Researcher: The target is a zinc-binding alcohol dehydrogenase from Microbacteriaceae, possibly one domain of it: MHTEGSRSTWRAREDASRDVLVALYLRDALGVVDPSGLPRLLGTGLPAAPTPADEMTGWAWIRWWVSVVEPDSRIPALPEHATPAWESAVRRHLDDARTWADVAHQEYGIRLAERSFSGETGDADALVLTELVAEREAAAGTHADFDLRIEVLPLTTAGIWWIGDTAIAVDELLREKPDDYRAALAPIVERLVPSASDVAPPV

The starting design is a 78-residue minibinder: MLENLFKGFPEETAEELMEAYEESGLTEEEEEEIFFEVIEPADLYLEIYGDGEVKYVKYNDEDGEKALKIIRKALKRS

Predicted starting complex, target first:
């Protein structure tokens, strides 16, 4: 039943954010290991096995990464300086990272626009998550109440990864396959919409 | 469908744009060109609500003003 106010209690926002793309390009260029274990990016032209970042550069990247993916973070225009090594690494790669990220973001925008022009097919593809959440609400006997961030990225491996408490990364090729995308989203939706019996009081 | 861009604006503005769009006589190719002109400077995203509403474009104040200018100019050319 639709409630007054025209807005439901849950929302999802799908994007291919430039900040995320830039950060992951720098990860791949510098040989950083991110906390979420995301695959490498496709199409960067970067070496497959870069020299691993030193520990301080790795921590500087991770601090910045957290600010990029957290919903309330103020994301700086440039990565915050931590060491001369970090500053030098960013200076070497940031222009290329931004150029690559702009192209990747634009390519995502084109795919999104093509879905918008596809009429009924495009609407059904956009509503995969809505259908799953509705099914989960019915099965769980609860109403969903979340704000999910979805980042659709050109990754070397198909899959979905949590990158924050209510943020996921999705491989772009997986996103283009509605049946596979739906299957991969199912465990995500189960976490987002727990059964009322699963919310045990503290003892 | 160029009308998806109108959903990012206040209702009165969106209705104005829809009326102009229906009278515009734009070809499919012209609509596509205008769509990409609007989304290139703005961050395009997909926002899905629990009631099934979907939005394809995000506007901050500055991007909204730029988008509106582009859309209005294009609708007058038709």
């Amino acid at each position: 039943m639709h409630t007054e106010g025209s807005r439901s209690t849950w929302r999802a926002r799908e994007d291919a954010s430039r900040d995320v793309l830039v950060a992951l390009y720098l990860r791949d260029a510098l040989g950083v290991v991110d906390p979420s274990g995301l695959p490498r990016l496709l199409g960067t032209g970067l070496p497959a096995a870069p020299t691993p970042a030193d520990e301080m550069t790795g921590w500087a990247w991770i601090r910045w990464w957290v600010s990029v993916v957290e919903p309330d973070s103020r994301i700086p225009a440039l990565p915050e300086h931590a060491t001369p090594a970090w500053e030098s690494a960013v200076r070497r790669h940031l222009d290329d990272a931004r150029t690559w990220a702009d192209v990747a973001h634009q390519e995502y925008g084109i795919r999104l626009a093509e879905r918008s022009f596809s009429g009924e097919t495009g609407d059904a593809d956009a509503l995969v998550l809505t259908e799953l959440v509705a099914e989960r609400e019915a099965a769980a006997g609860t109403h969903a109440d979340f704000d999910l961030r979805i980042e659709v990225l050109p990754l070397t491996t198909a899959g979905i990864w949590w990158i924050g408490d209510t943020a996921i990364a999705v491989d772009e090729l997986l996103r283009e396959k509605p049946d596979d995308y739906r299957a991969a989203l199912a465990p995500i939706v189960e976490r987002l919409v727990p059964s009322a019996s699963d919310v045990a009081p503290p003892v | 469908m160029l009308e998806n861009l109108f959903k990012g604006f206040p209702e009165e503005t969106a209705e104005e744009l829809m009326e102009a769009y229906e009278e515009s006589g734009l070809t499919e190719e012209e609509e596509e060109e205008i769509f990409f002109e609007v989304i290139e400077p703005a961050d395009l995203y997909l926002e899905i609500y629990g009631d099934g509403e979907v939005k394809y474009v995000k506007y901050n104040d500055e991007d909204g003003e730029k988008a509106l200018k582009i859309i209005r100019k294009a609708l007058k050319r038709s």

Where do they meet?

Modeller: The binder's first strand pairs with the target strand at Trp10, Ala12 and Glu14, while its third helix rests against target Ile110, Ala113 and Phe117. Every structure and outcome here is a computed view of the interface, not a laboratory measurement.

Researcher: Binder Ile39, in that helix, grazes target Gly109. Does I39V disrupt association?

Modeller: No, predicted association is essentially unaffected. Valine settles against target Ala113, and binder Val54 picks up target Leu127. Either hydrophobic side chain apparently serves. The starting design remains the incumbent.

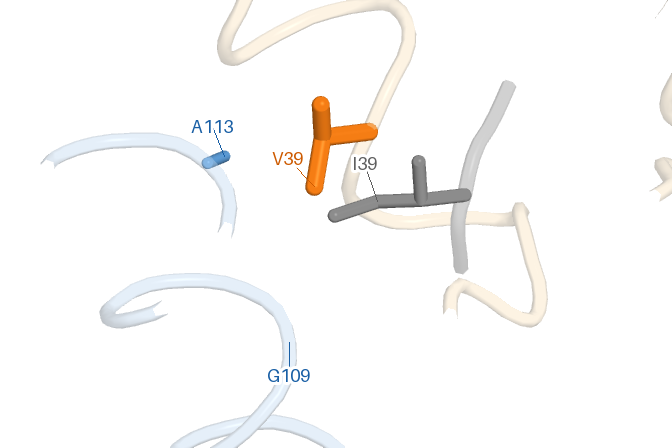
I39V beside target Gly109 and Ala113, with the old side chain gray, the new one orange and target residues blue. In every panel, a dashed line is a polar contact in that particular model; the text follows the consensus of the predictions, so the two can differ.

Researcher: In the binder, strand residue Tyr45 lies against target Arg13 and Asp15, loop residue Gly50 bonds to target Trp10's backbone, and second-strand Tyr56 touches target Leu112 and Ser116. How would you classify Y45Q, G50L and Y56N together?

Modeller: Strongly affinity-reducing, by prediction. This candidate has no reliable placement, so its contacts cannot show which edit is responsible.

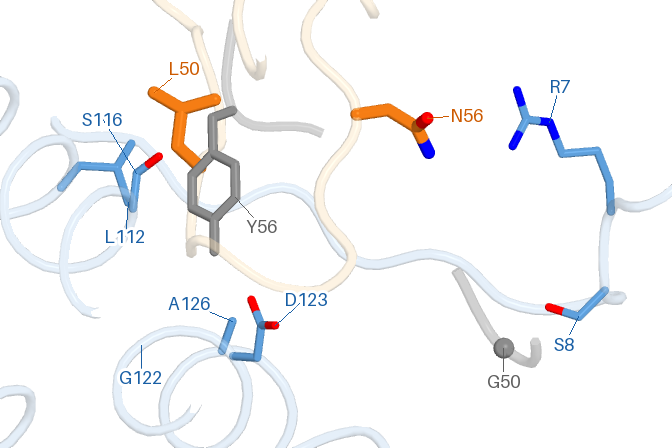
G50L and Y56N laid onto the incumbent's pose, near target Arg7, Ser8, Leu112 and Ser116.

Researcher: Binder Asn4, in the first helix, hydrogen-bonds to target Ser116. Binder Phe36 touches target Ile110 and Ala113, and binder Leu44 meets target Gly109. Do N4Y, F36L and L44I together improve or spoil binding?

Modeller: They are expected to do neither, so the incumbent stays. Leu36 keeps both partners, while Tyr4 and Ile44 only brush target Asp123 and Asp15, respectively. The original contacts at 4 and 44 seem dispensable.

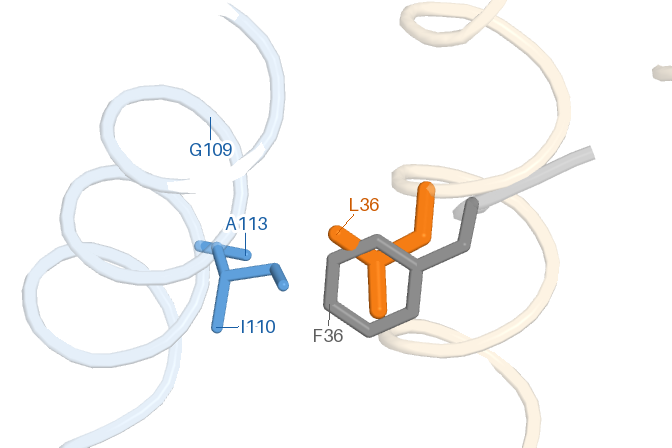
F36L beside target Gly109, Ile110 and Ala113.

Researcher: Binder Leu2 skims target Phe117. Binder Leu46 pairs backbones with target Glu14 and leans on it and Leu112. Predict the consequence of L2Y and L46P, plus F36Y opposite target Ile110 and Ala113.

Modeller: Weaker engagement is predicted, with no dependable pose. Proline lacks the backbone hydrogen used in strand pairing, making L46P a plausible cause, though it is not isolated.

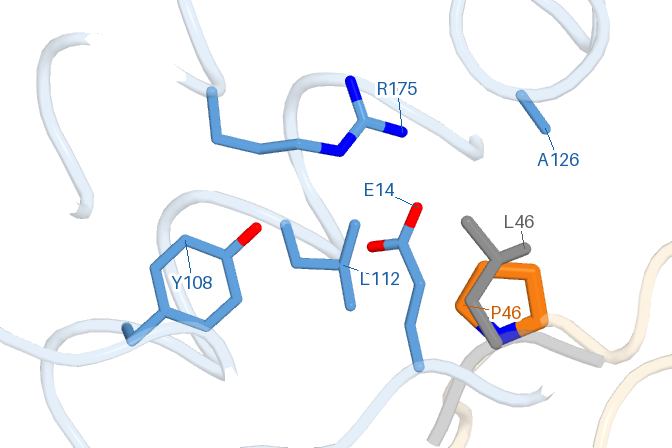
L46P near target Glu14, Tyr108 and Leu112.

Researcher: After G50L alone, where the loop bonds to target Trp10, does the binder hold on more or less avidly?

Modeller: Less avidly, as modelled, and its placement becomes uncertain. The loop may need glycine's small size or backbone freedom.

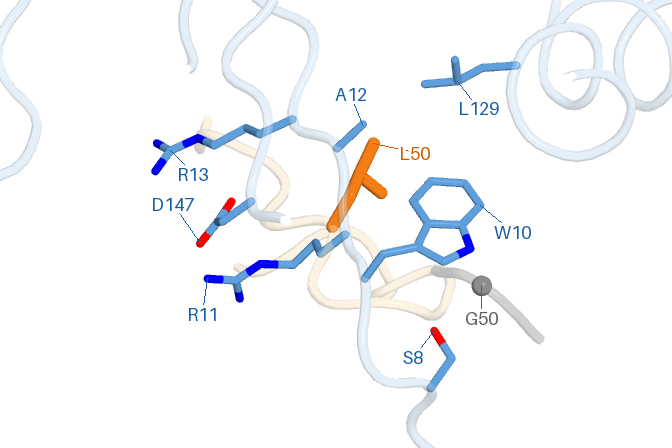
G50L laid onto the incumbent's pose, near target Ser8, Trp10 and Arg11.

Researcher: Y56G removes the ring lying against target Leu112 and Ser116. Is this candidate predicted to be the better binder?

Modeller: No, predicted comparable, and it is not kept. Gly56 makes no lasting contact and the binder shifts. Its Asn4, Leu5 and Val57 reach target Phe117, while its Phe36 leaves target Ala113. The gains may offset the losses.

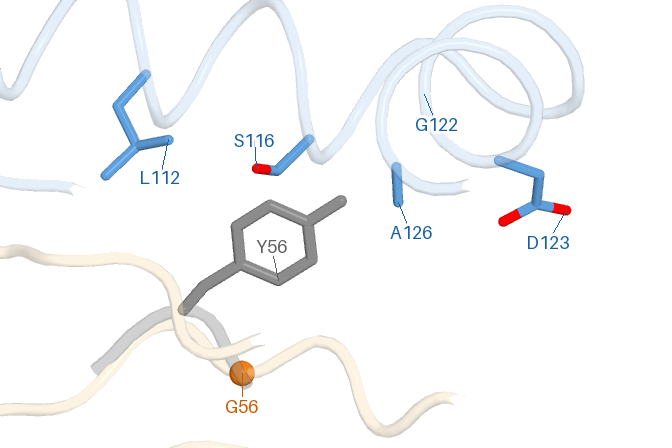
Y56G near target Leu112, Ser116 and Ala126.

Researcher: Binder Leu44 touches target Gly109, binder Leu46 meets target Glu14 and Leu112, and binder Lys58 has no regular partner. Do L44K, L46H and K58E disrupt association?

Modeller: Yes, predicted association weakens, and no clear pose emerges. Replacing two leucines with polar residues may cost hydrophobic packing, but the three effects cannot be separated.

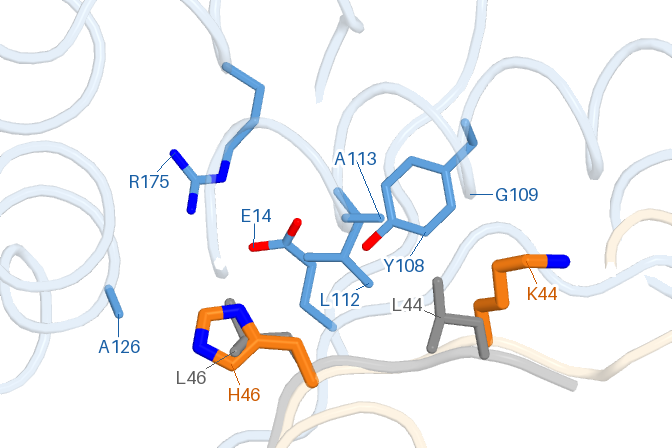
L46H and L44K near target Glu14, Gly109 and Leu112.

Researcher: Binder Tyr49, ending the first strand, rests on target Arg11. Is Y49D affinity-enhancing, affinity-reducing or neutral?

Modeller: Strongly affinity-enhancing in the prediction, and it becomes the incumbent. Asp49 touches target Ser8 and Arg11, and its backbone hydrogen-bonds to target Thr130. Binder Asp51 gains target Ser8 and binder Tyr59 gains target Asp15. Binder Leu46 loses target Leu112, and binder Ile48 and Gly50 lose their contacts with target Trp10. A small acid probably suits this arginine-rich stretch, although no salt bridge appears at 49.

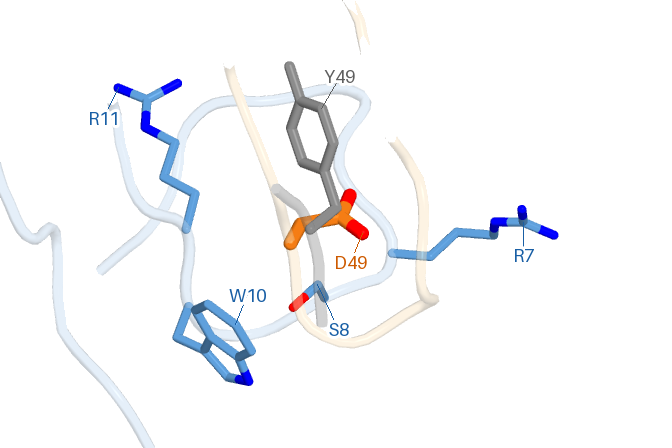
Y49D beside target Arg7, Ser8, Trp10 and Arg11.

Researcher: Binder Glu47 now forms a salt bridge with target Arg11. Predict the consequence of E47I, together with F36N opposite target Ile110 and Ala113, and Y45T opposite target Arg13 and Asp15.

Modeller: Much weaker engagement is expected, with no trustworthy pose. Removing two packing rings and a charge pair could undermine both helix and strand, though each edit's share is unknown.

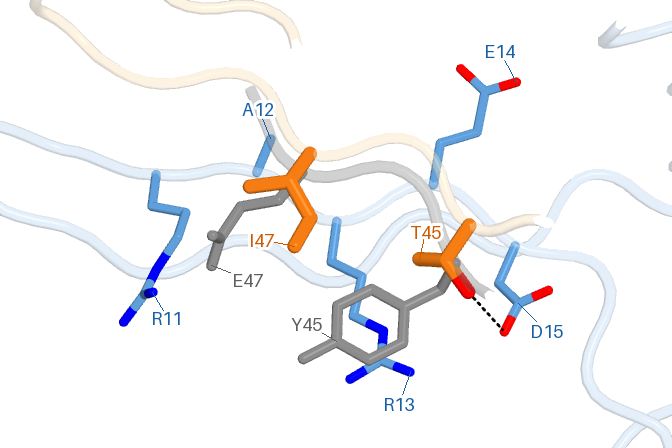
Y45T and E47I near target Arg11, Arg13 and Asp15.

Researcher: Binder Leu46 still pairs with and leans on target Glu14. After L46I, is binding more or less avid?

Modeller: Far less avid, by prediction. Isoleucine keeps the backbone bond but trades packing against target Glu14 for Leu112, and binder Glu47 gains packing against target Arg11. Branching next to the backbone may fit poorly here, but these modest changes hardly explain so large a loss.

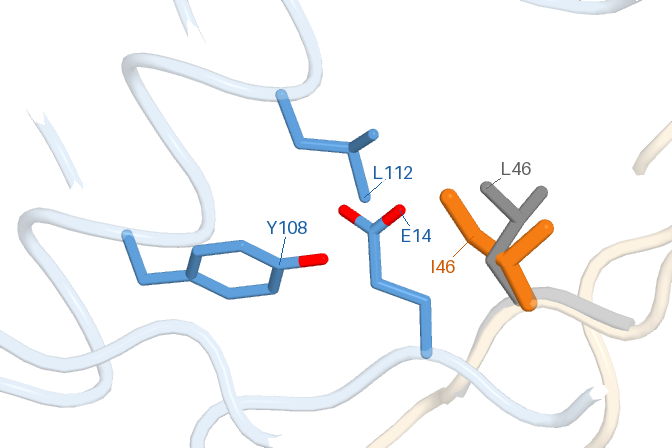
L46I beside target Glu14, Tyr108 and Leu112.

Researcher: Binder Lys58, in the second strand, makes no sustained target contact. Is K58L predicted to be the better binder?

Modeller: Yes, predicted better, and it joins Y49D in the incumbent. Leucine has no regular partner either, so contacts do not explain the gain. It might stabilize the binder's own sheet.

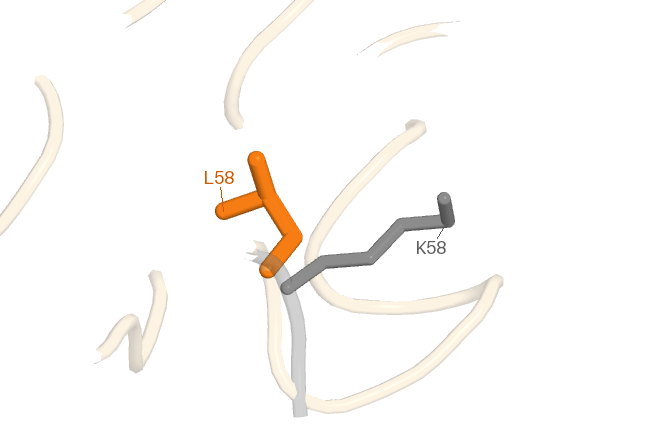
K58L, with no target residue close enough to draw.

Researcher: Binder Asp49 touches target Arg11 and bonds to target Thr130. Does the reversal D49Y disrupt association?

Modeller: Yes, modelled association is severely weakened. Tyrosine keeps target Arg11 but loses the Thr130 bond. Elsewhere, contacts with target His105, Gly109 and Phe117 drop away, while others form with Trp10, Glu114 and Asp123. Aspartate seems to help seat the whole binder.

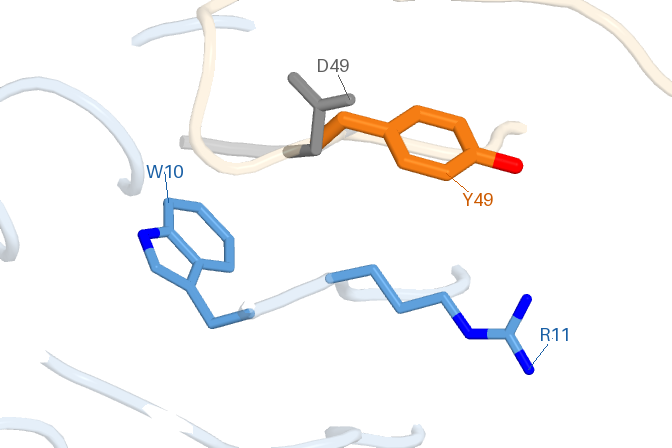
D49Y beside target Trp10 and Arg11.

Researcher: Binder Glu32 touches target Phe117, binder Ile48 pairs backbones with target Ala12, and binder loop residue Tyr59 hydrogen-bonds to target Asp15. Classify E32D, I48L and Y59R together.

Modeller: Sharply affinity-reducing, as computed. Leu48 keeps its pairing and adds target Trp10 and Leu129, but Asp32 disengages, and its helix sheds contacts with target Gly109, Ile110 and Phe117. Arg59 forms a salt bridge with target Asp15 yet sits near target Arg13 and Arg18. Charge repulsion and a looser helix may both contribute.

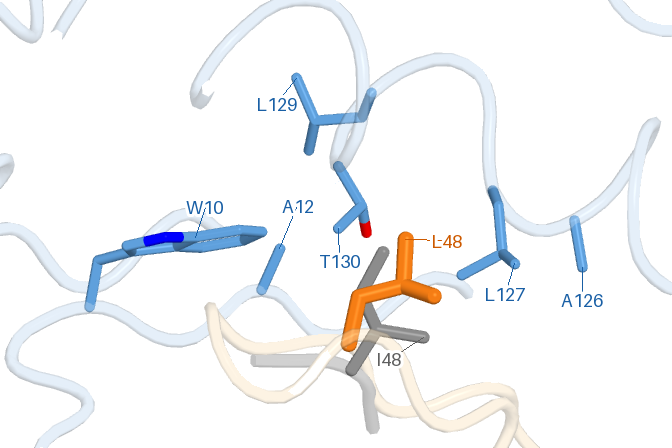
I48L near target Trp10, Ala12 and Leu129.

Researcher: Binder Glu31 and Phe35 touch target Phe117, with Phe35 also covering target Ala113. Binder loop residue Asp43 forms a salt bridge with target Arg18 and a hydrogen bond with target His105. Do E31M, F35L and D43S improve or spoil binding?

Modeller: They are predicted to spoil it badly, leaving no credible pose. Losing the ring or the salt bridge could each matter.

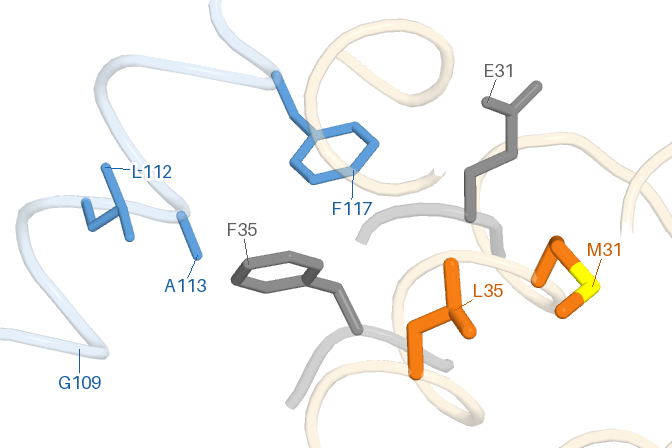
F35L and E31M laid onto the incumbent's pose, near target Ala113 and Phe117.

Researcher: Binder Met1 grazes target Ser116, Phe117 and Asp123. Predict the consequence of M1S, with E32K at the helix contact with target Phe117 and L46M at the strand contact with target Glu14.

Modeller: Stronger engagement is predicted, and all three enter the incumbent. Lys32 keeps target Phe117 and adds a salt bridge to target Glu114. Met46 preserves leucine's contacts, Ser1 stays peripheral, and binder Glu28 reaches target Phe117. The new charge pair is a plausible reason, but no candidate isolates it.

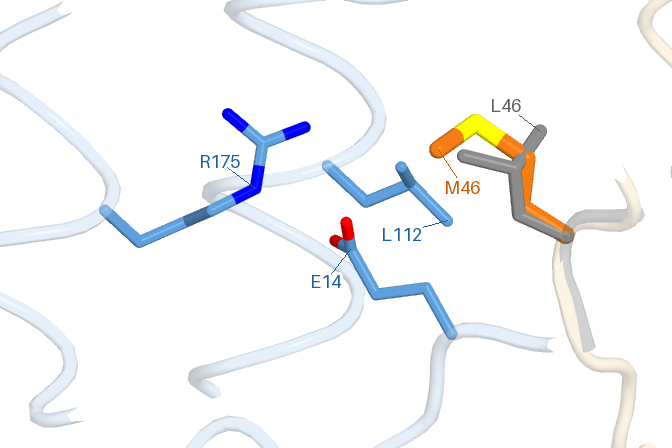
L46M beside target Glu14, Leu112 and Arg175.

Researcher: Binder Asp43 still holds target Arg18 and His105. After D43Q, is binding more or less avid?

Modeller: Less avid, as modelled. Glutamine touches and hydrogen-bonds to target Arg18, but the salt bridge and His105 bond disappear. Binder Glu28 loses target Phe117 and Gly119, while binder Ser1 gains a backbone bond to target Ser116. A longer, neutral side chain seems a poor substitute for the acid.

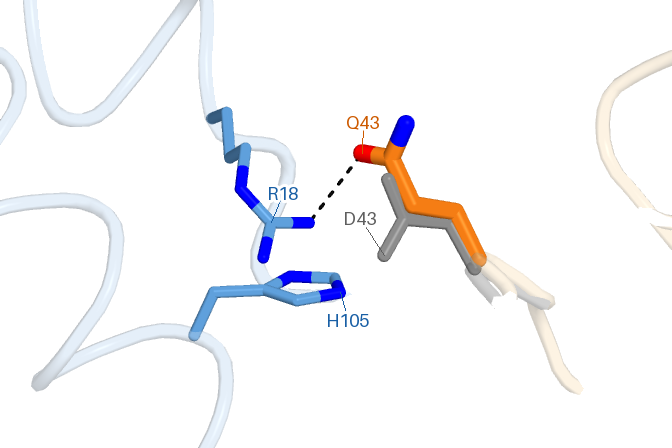
D43Q beside target Arg18 and His105.

Researcher: Which design is best overall?

Modeller: The incumbent carrying M1S, E32K, L46M, Y49D and K58L, predicted to bind far better than the start, with a confidently modelled interface: SLENLFKGFPEETAEELMEAYEESGLTEEEEKEIFFEVIEPADLYMEIDGDGEVKYVLYNDEDGEKALKIIRKALKRS

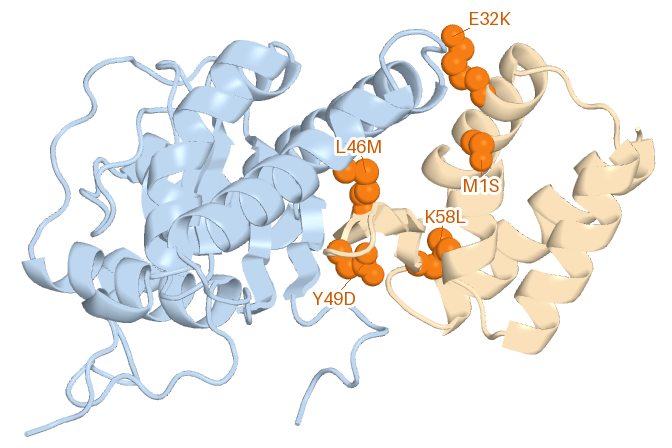
The final complex, with the target pale blue, the binder pale orange and side chains that differ from the start as orange spheres.

Researcher: What does this target want from a binder?

Modeller: Along the target strand, the predictions favor backbone pairing from binder positions 46 and 48, with leucine or methionine at 46 and Tyr45 lying over target Arg13 and Asp15. The clearest preferences are aspartate at 49 near target Arg11, aspartate at 43 against target Arg18, and glycine at 50. Outside the contact surface, they favor leucine over lysine at 58.

Along the target helix, they favor hydrophobic side chains at binder 35, 36 and 39 covering target Gly109, Ile110, Ala113 and Phe117, and possibly lysine at 32 facing target Glu114. Binder position 39 tolerates valine, and 56 even glycine.

They disfavor isoleucine at 46, tyrosine at 49, leucine at 50 and glutamine at 43. Proline or histidine at 46 and arginine at 59 also look risky, though that evidence comes only from combined edits.